Side-chain swaps in a nanobody against NP_0776A

The target is UPF0213 protein NP_0776A.

Target sequence: MAADHYVYVLSCADETLYTGYTTNVERRVAEHDAGEGAKYTRGRTPVELVHTERFDSKSAAMQREHEIKSLSRAKKERLVADETG

Starting nanobody, numbered sequentially along its chain: DVQLVESGGGLVQPGGSLRLSCAYSGSVSRIQRMDWYRQAPGKERELVAGIRFRYYKYADSTNYADSVKGRFTISRDSAKNTVYLQMNSLKPEDTAVYYCNARALTPHGLEKYWGQGTQVTVSS

Here is the predicted structure of the unmutated complex.
Amino acid sequence: MAADHYVYVLSCADETLYTGYTTNVERRVAEHDAGEGAKYTRGRTPVELVHTERFDSKSAAMQREHEIKSLSRAKKERLVADETG
Amino acid sequence: DVQLVESGGGLVQPGGSLRLSCAYSGSVSRIQRMDWYRQAPGKERELVAGIRFRYYKYADSTNYADSVKGRFTISRDSAKNTVYLQMNSLKPEDTAVYYCNARALTPHGLEKYWGQGTQVTVSS
Repeated sequence: MAADHYVYVLSCADETLYTGYTTNVERRVAEHDAGEGAKYTRGRTPVELVHTERFDSKSAAMQREHEIKSLSRAKKERLVADETG
Repeated sequence: DVQLVESGGGLVQPGGSLRLSCAYSGSVSRIQRMDWYRQAPGKERELVAGIRFRYYKYADSTNYADSVKGRFTISRDSAKNTVYLQMNSLKPEDTAVYYCNARALTPHGLEKYWGQGTQVTVSS
């Protein structure tokens, strides 16, 4: 079975948004909260997961990660708002 | 999967108090937050209070609907796997079914869970 690939968005303590890639969302969020994630988030904990997207391949996920990172703040907020249910 | 069981609802006179409990259990490693919602007959379900779980040395973060600020308090007891809603100075407009909601992290993202609800009736 091929592994699942995820692009995820975190809301940081300073309300900035961080986009990343992982194969396990729960583990990666825990790493960020522990200060063991990315350099960007180490001064901005605790974090909150606000968006995920699943992909069948790493390349598709990485392309989407790049696309989301390139969005304006307003467009990122629209993307994240669609996750509220 | 996470199971949520609310309790503590009932009938109370205006000005009275109740404490709701939401016990959570199941195979979950990390709850991101828990919320209390309420739904009165003919109305949309609305957020009442929320608590964001913190797993390090940081304190939990709470938030409240304007209509309940100063009267309601959300808290948790991690040793008992329970979230509480202390409701003071109750008014007839607080009458509703109160629902507990949990958002928990899983390997594939965030999952939502709902309890069955508990009825709160405020009537003279």

Every structure here is a model, and every verdict on binding is a prediction drawn from it rather than a measurement.

Trial 1. Q: In the starting binder, our first reference, Tyr58 grazes target Thr45, and Leu105 rests against target Glu26, Val29 and Leu49. What does Tyr58→Phe/Leu105→Val do? A: It gives a predicted gain and becomes the reference. Phe58 lies against target Thr45 and Pro46, while Val105 keeps leucine's partners and adds target Val25. Binder Tyr56 and Pro107 also settle against target Asp33 and Glu26, respectively. Shedding a hydroxyl and shortening a hydrophobic side chain may let the loops sit closer, though neither swap can be credited alone.

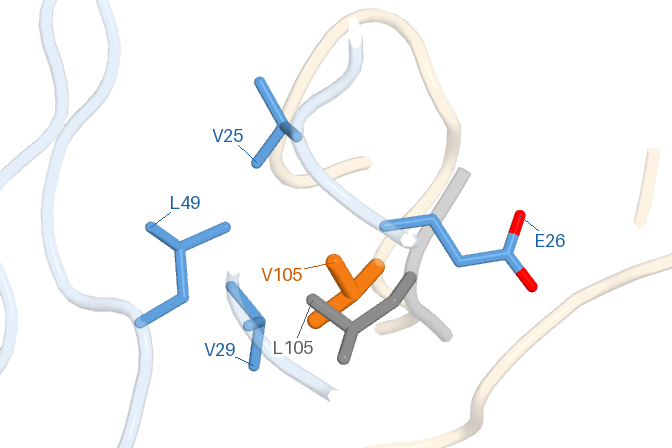
Leu105→Val, with the old side chain gray, the new one orange, and target Val25, Glu26, Val29 and Leu49 blue. Only one of the repeated predictions is pictured each time, with dashes for its possible hydrogen bonds; the description keeps to bonds found in a majority of the models.

Trial 2. Q: Binder Val28 has no consistent partner, while Gln32 lies against target Glu48 and Leu49 and hydrogen-bonds to the latter's backbone. How does Val28→Tyr/Gln32→Lys fare? A: The predicted loss is large, and the binder can no longer be placed reliably. Lysine might seem suited to a neighbouring glutamate, but it probably cannot reproduce the hydrogen bonding of glutamine's amide. The bulky tyrosine may also disturb the loop.

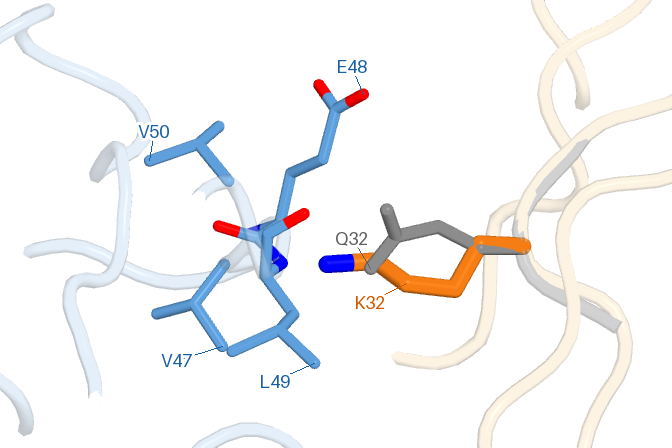
Gln32→Lys laid onto the reference pose, near target Val47, Glu48, Leu49 and Val50.

Trial 3. Q: Binder Arg52 forms a salt bridge with target Glu48, and Thr106 shares a backbone-to-backbone hydrogen bond with target Glu26. What follows from Arg52→Val/Thr106→Ser? A: The pair is predicted to diminish binding sharply. No trustworthy arrangement of the complex emerges. Valine has no charge to sustain the salt bridge, a likely cost, and serine may hold the backbone less firmly than branched threonine.

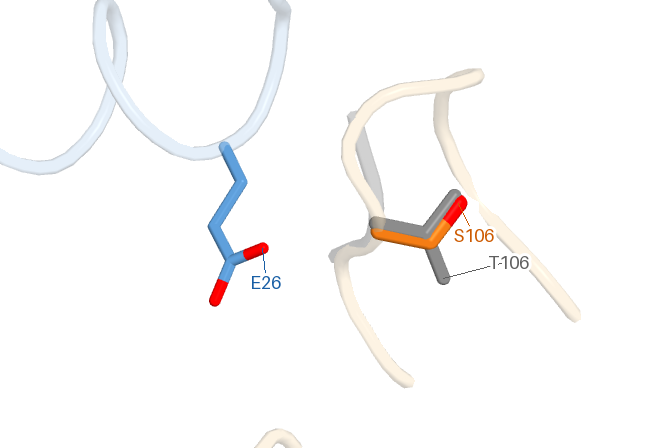
Thr106→Ser beside target Glu26.

Trial 4. Q: Binder Gln32 hydrogen-bonds to the backbone of target Leu49, while Pro107 makes a backbone hydrogen bond with target Val25 and leans on Glu26. What about Gln32→Phe/Pro107→Asn? A: The predicted effect is strongly negative, leaving the binder's position uncertain. Phenylalanine's side chain cannot supply glutamine's hydrogen bond, and removing proline's ring may loosen the CDR3 loop. Either could be responsible.

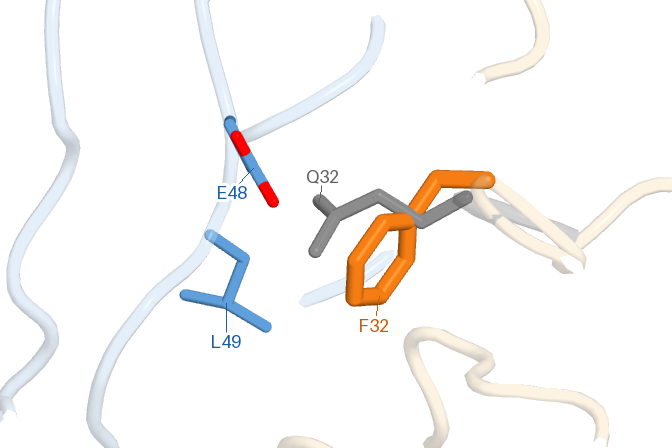
Gln32→Phe laid onto the reference pose, beside target Glu48 and Leu49.

Trial 5. Q: Binder Tyr56 covers target Asp33 and Ala34, Phe58 covers target Thr45 and Pro46, and Lys112 hydrogen-bonds to the backbone of target Glu83. Where does Tyr56→Phe/Phe58→Leu/Lys112→Arg lead? A: To a predicted loss. Phe56 keeps only target Asp33, Leu58 keeps only target Pro46, and Arg112 finds no lasting partner. Binder Arg30 shifts its packing from target Ala30 to Asp33. Each swap looks conservative, but together they seem to thin the interface.

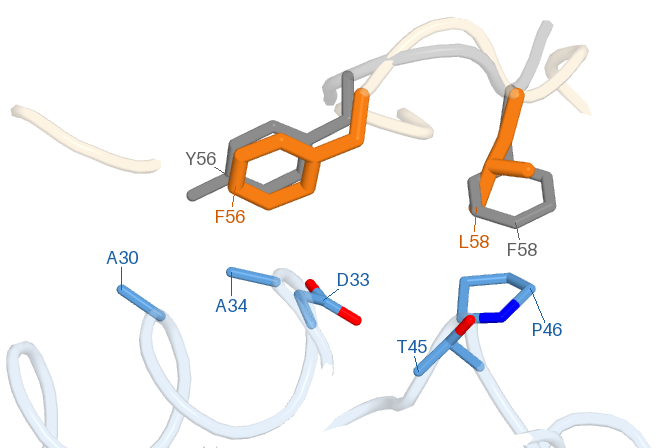
Tyr56→Phe/Phe58→Leu with target Ala30, Asp33, Ala34, Thr45 and Pro46.

Trial 6. Q: Binder His108 both touches and hydrogen-bonds to target Tyr6, and Leu110 sits against target Leu49. Does His108→Tyr/Leu110→Met help or hurt? A: It is predicted to diminish binding. Both new residues keep their packing partners, but the hydrogen bond disappears. That is a plausible cause, since tyrosine's hydroxyl lies farther out than histidine's ring nitrogens, although methionine's flexibility may contribute.

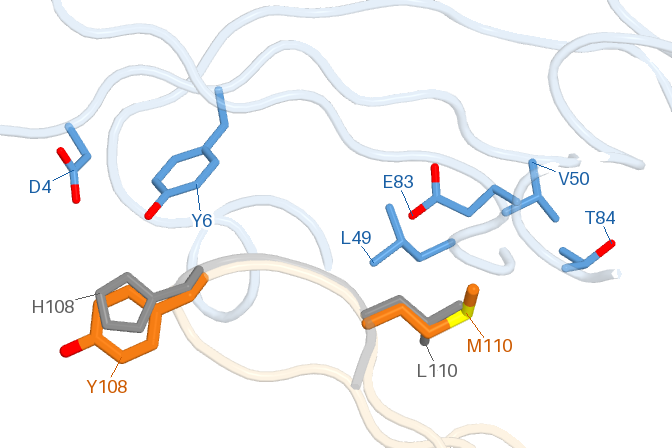
His108→Tyr/Leu110→Met among target residues including Tyr6 and Leu49.

Trial 7. Q: Binder Ser29 just brushes target Glu26, while Leu110 makes a hydrophobic contact with target Leu49. What should we expect of Ser29→Tyr/Leu110→Glu? A: A large predicted loss, with no dependable placement on the target. Glutamate puts a charge where a nonpolar contact was, facing an already acidic surface, which is probably costly. Tyrosine may also be too big for serine's space.

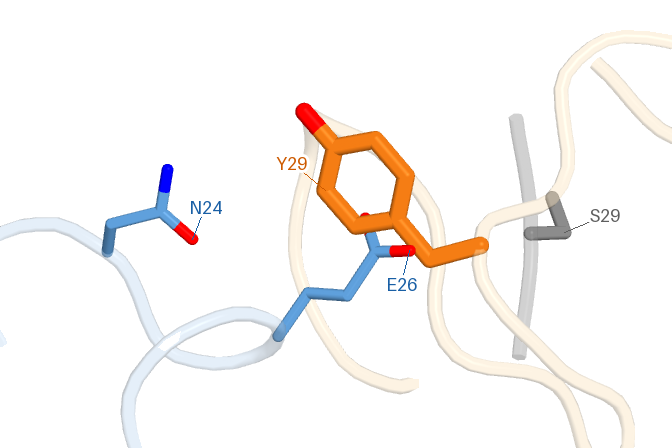
Ser29→Tyr laid onto the reference pose, near target Asn24 and Glu26.

Trial 8. Q: Binder Gln32 meets target Glu48 and Leu49, Arg54 rests on target Pro46, and Phe58 spans target Thr45 and Pro46. What comes of Gln32→Asp/Arg54→Gly/Phe58→Tyr? A: The predicted effect is heavily negative, and the model is too uncertain to show new contacts. Aspartate may be repelled by target Glu48, while glycine leaves no side chain to cover the proline. The restored hydroxyl's share cannot be separated out.

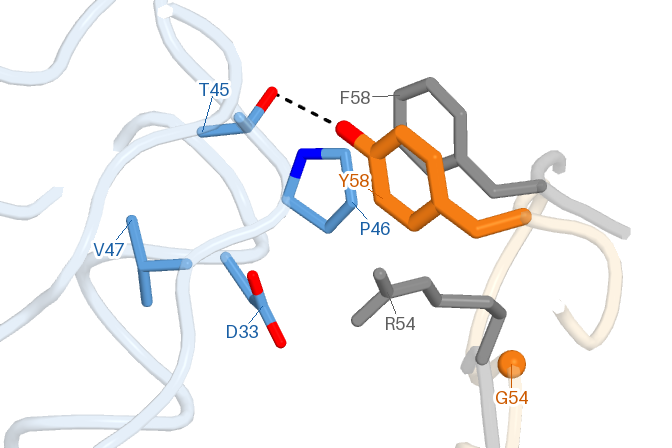
Arg54→Gly/Phe58→Tyr with target Asp33, Thr45, Pro46 and Val47.

Trial 9. Q: Binder Tyr56 lies on target Asp33 and Ala34, Thr106 pairs backbones with target Glu26, and Gly109 skims target Val25, Leu49 and Thr52. How does Tyr56→Met/Thr106→Glu/Gly109→His turn out? A: It brings a large predicted loss and no convincing docked arrangement. Histidine may not fit where glycine already reaches the target, and the new glutamate could repel target Glu26. Methionine's part is unclear.

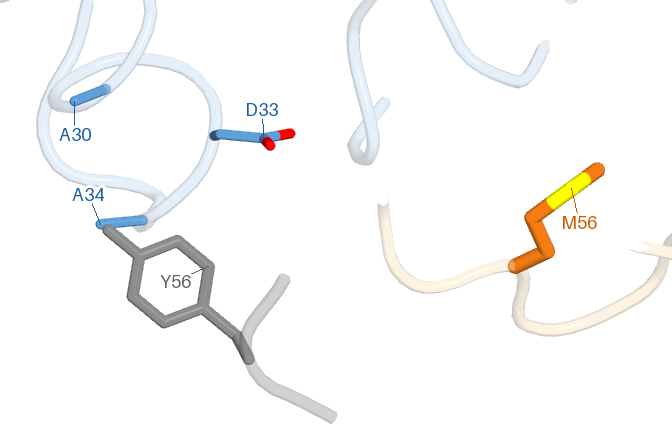
Tyr56→Met laid onto the reference pose, beside target Ala30, Asp33 and Ala34.

Trial 10. Q: Binder Ser29 grazes target Glu26, Arg52 pairs its charge with target Glu48, and Tyr56 contacts target Asp33 and Ala34. What happens with Ser29→Gly/Arg52→Lys/Tyr56→Thr? A: The predicted effect is positive, and all three swaps join the reference. Lys52 preserves the salt bridge, Thr56 stays against target Asp33, and Gly29 still grazes target Glu26. Binder Arg30 now lies against that glutamate too. Glycine's flexibility may help its neighbour settle, but no swap is isolated.

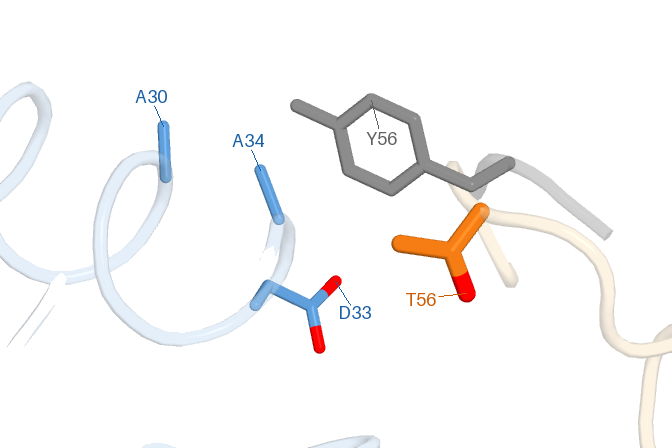
Tyr56→Thr beside target Ala30, Asp33 and Ala34.

Trial 11. Q: Binder Tyr55 brushes target Asp33, Phe58 now rests on target Pro46 alone, and Lys112 skims target Glu83, Thr84 and Gly85. What is the effect of Tyr55→Phe/Phe58→Ile/Lys112→Asp? A: These swaps are predicted to diminish binding greatly. Ile58 keeps the proline contact and Lys52 adds packing against target Glu48, but Phe55 and Asp112 have no stable partners. Binder Arg30, Thr56 and Pro107 lose their packing with target Ala30, Asp33 and Asn24, respectively. Reversing a charge near the target's acidic tail may unsettle the fit, as may removing the ring at binder position 58.

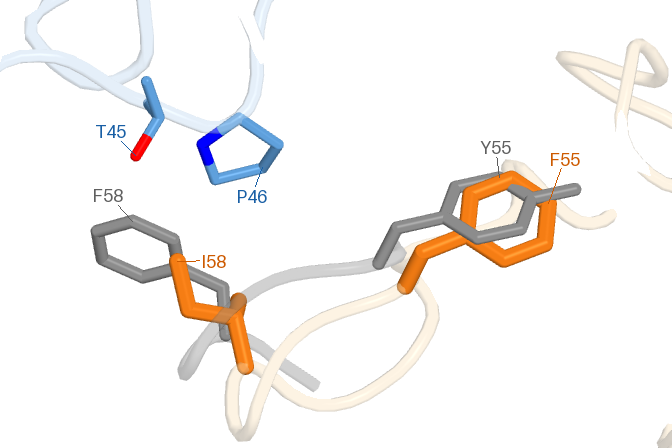
Tyr55→Phe/Phe58→Ile near target Thr45 and Pro46, with the old binder laid onto the new pose.

Trial 12. Q: Binder Phe58 touches target Pro46, and Val105 nestles among target Val25, Glu26, Val29 and Leu49. What if Phe58→Tyr/Val105→Leu restores the starting residues? A: A large predicted loss follows. Tyr58 reaches both target Thr45 and Pro46, but Leu105 gives up target Val25. Binder Thr56 and Pro107 also lose their packing with target Asp33 and Glu26. This largely mirrors trial 1 and suggests that longer leucine props the surfaces apart, though the two positions again change together.

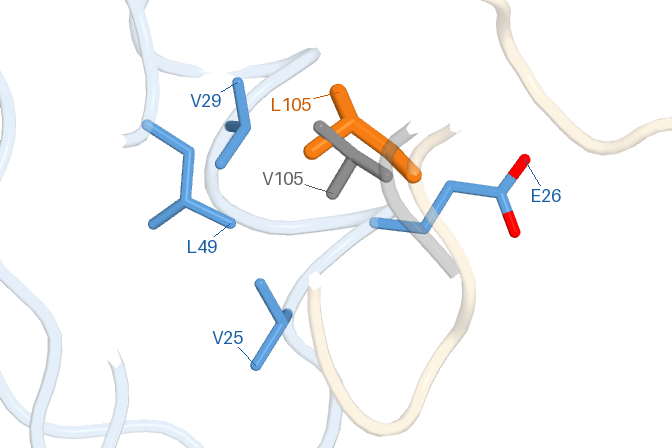
Val105→Leu among target Val25, Glu26, Val29 and Leu49.

Trial 13. Q: Binder Phe58 and Val105 have those same partners, and Thr106 bonds to the backbone of target Glu26. How about Phe58→Tyr/Val105→Ile/Thr106→Asp? A: The predicted effect is strongly negative. Yet Tyr58 covers target Thr45 and Pro46, Ile105 keeps valine's partners, and Asp106 keeps the backbone bond. Only binder Pro107's packing against target Glu26 goes, so the contacts explain little. Repulsion between aspartate and that glutamate is possible, as is crowding by isoleucine.

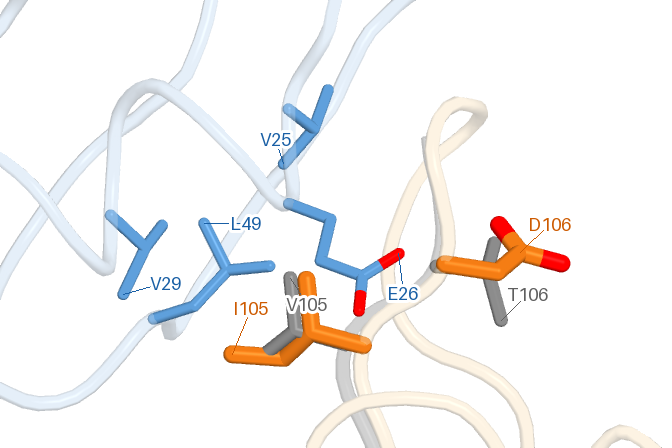
Val105→Ile/Thr106→Asp with target Val25, Glu26, Val29 and Leu49.

Trial 14. Q: Binder Ile31 has no regular target contact, Val105 sits in the patch around target Val29, and Thr106 pairs backbones with target Glu26. What does Ile31→Leu/Val105→Ile/Thr106→Asn bring? A: A large predicted loss. Leu31 stays unengaged and the other two keep their contacts, but binder Thr56 and Pro107 no longer press on target Asp33 and Glu26. Asparagine is neutral, so charge alone cannot explain both this trial and the previous one. A subtle mismatch in CDR3 shape could.

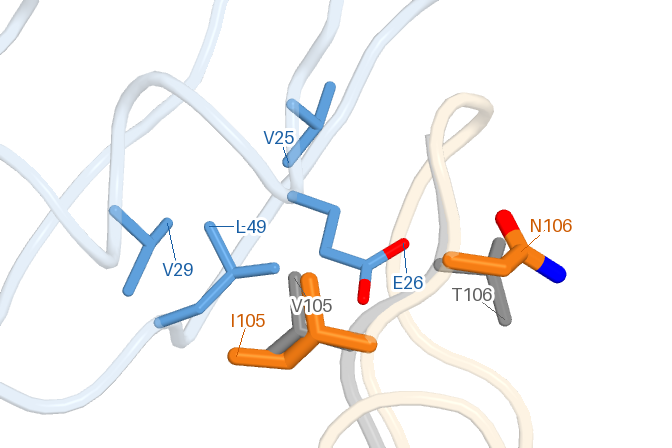
Val105→Ile/Thr106→Asn with target Val25, Glu26, Val29 and Leu49.

Trial 15. Q: Binder Pro107 lies against target Asn24 and Glu26 and bonds to the backbone of Val25, while Gly109 lightly meets target Val25, Leu49 and Thr52. Where does Pro107→Gly/Gly109→Val take us? A: To a steep predicted loss, with the binder's placement unresolved. Proline restricts a backbone, whereas glycine permits angles that valine resists. Freeing one position while constraining and enlarging the other probably distorts the turn.

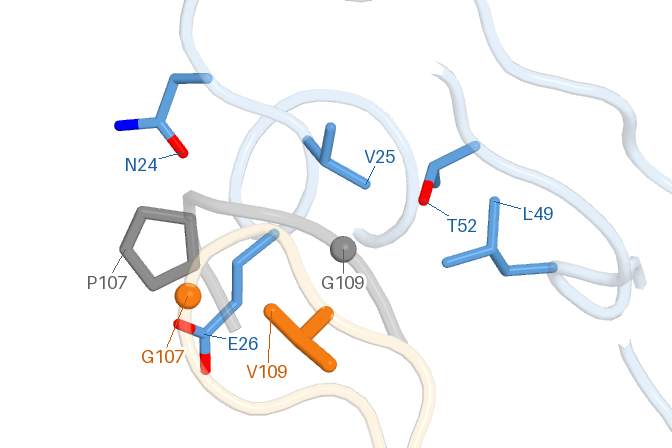
Pro107→Gly/Gly109→Val near target Asn24, Val25, Glu26, Leu49 and Thr52.

Trial 16. Q: Binder Gln32 engages target Glu48 and Leu49, and Arg54 and Phe58 share target Pro46. How does Gln32→His/Arg54→Gly/Phe58→Tyr compare with the reference? A: It is predicted to diminish binding severely, and no reliable complex results. Histidine avoids the negative charge introduced in trial 8, yet the outcome is similar. That points toward what the trials share: loss of glutamine's amide and altered cover for the target proline.

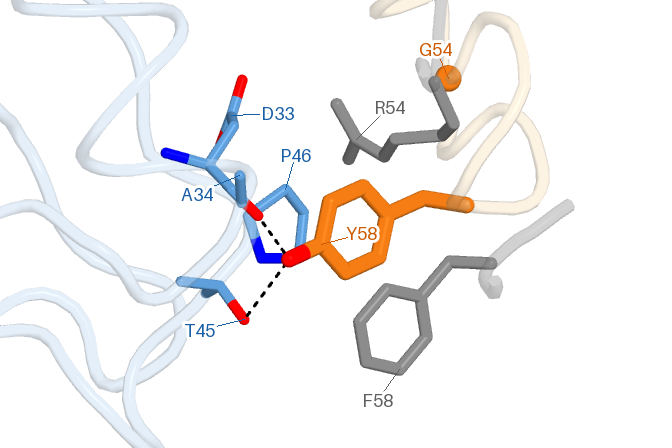
Arg54→Gly/Phe58→Tyr with target Asp33, Ala34, Thr45 and Pro46.

Trial 17. Q: Binder Gly29 grazes target Glu26, Val105 fills the patch around target Val29, and Gly109 skims target Val25, Leu49 and Thr52. What results from Gly29→Phe/Val105→Ala/Gly109→Ala? A: The predicted loss is large, and the binder shifts on the target. Phe29 meets target Arg54, Phe55 and Asp56, Ala105 meets target Glu53 and Phe55, and Ala109 brushes target Arg64. Binder Arg30 and Gln32 lose packing at the original site. Enlarging both glycines while shrinking the valine probably spoils the original fit.

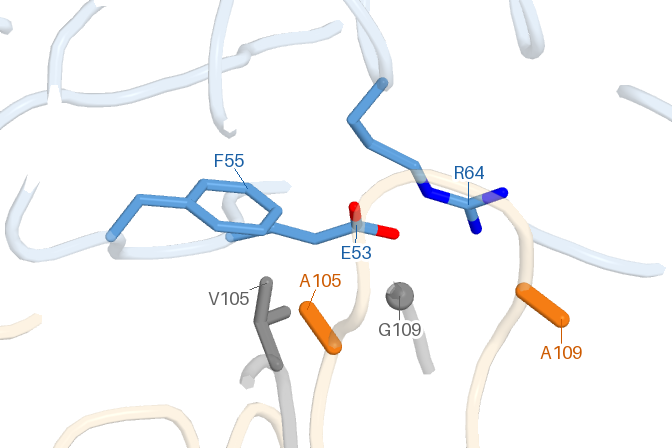
Val105→Ala/Gly109→Ala near target Glu53, Phe55 and Arg64, with the old binder laid onto the new pose.

Trial 18. Q: Binder Arg103 only just reaches target Thr84, and Leu110 leans on target Leu49. Which way does Arg103→Lys/Leu110→Ile go? A: The predicted effect is negative. Lys103 gains a salt bridge with target Glu48 and Ile110 adds target Val50, while binder Thr56 loses its packing with target Asp33. The contacts do not clearly explain the loss. Perhaps the new bridge adds little because binder Lys52 already pairs with that glutamate.

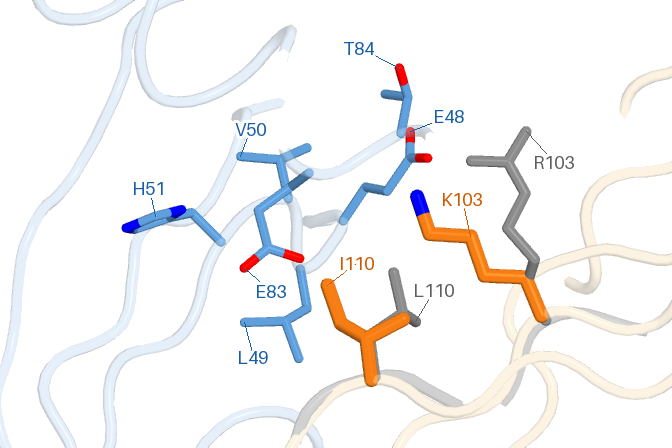
Arg103→Lys/Leu110→Ile among target residues including Glu48, Leu49, Val50 and Thr84.

Trial 19. Q: Binder Arg54 rests on target Pro46, Thr56 on target Asp33, and Val105 on target Val25, Glu26, Val29 and Leu49. What do we get from Arg54→Tyr/Thr56→Ser/Val105→Ile? A: A large predicted loss. Tyr54 and Ile105 keep the same partners, while Ser56 only grazes the aspartate, a small change for such an outcome. Every variant with Ile105 fares much worse than the reference, which hints at tight space there, although that swap never comes alone.

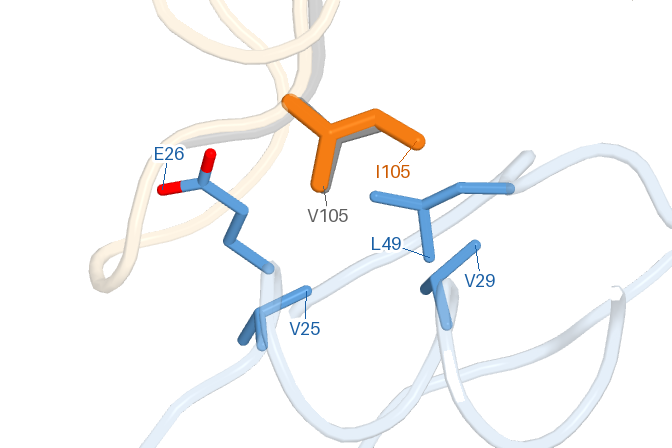
Val105→Ile among target Val25, Glu26, Val29 and Leu49.

The best design is the reference from trial 10, carrying Ser29→Gly/Arg52→Lys/Tyr56→Thr/Tyr58→Phe/Leu105→Val. Together these swaps are predicted to boost binding greatly over the start, with moderate confidence in the modelled interface.

Final sequence: DVQLVESGGGLVQPGGSLRLSCAYSGSVGRIQRMDWYRQAPGKERELVAGIKFRYTKFADSTNYADSVKGRFTISRDSAKNTVYLQMNSLKPEDTAVYYCNARAVTPHGLEKYWGQGTQVTVSS

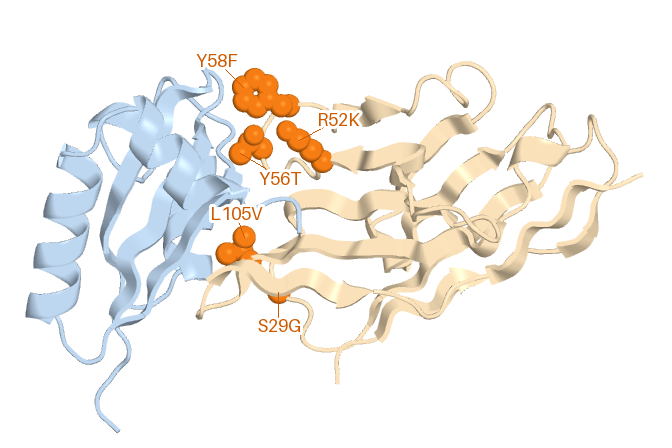
The whole final complex, with the target pale blue, the binder pale orange, and side chains that differ from the start as orange spheres.

What, then, does this target want? In the binder's CDR3, the predictions favor a compact hydrophobic Val105 against target Val25, Val29 and Leu49, supported by nonpolar Leu110. They favor keeping Thr106 and Pro107, whose backbones bond to target Glu26 and Val25, along with His108 for its hydrogen bond to target Tyr6 and a small, flexible Gly109.

Around that core, they favor positive binder charges opposite target acids: Arg30 with target Asp33, and Lys52 with target Glu48, a bridge that arginine also makes. The binder's Gln32 offers a neutral amide to the backbone of target Leu49, its Thr56 rests on target Asp33, and its long Arg54 and aromatic Phe58 cover target Pro46.

The predictions disfavor new acidic side chains facing this acidic surface, bulk at binder positions 29 and 109, replacement of Gln32, and the larger or smaller side chains tried in place of Val105. Because every trial changes several residues, each preference is an inference from swaps made in combination.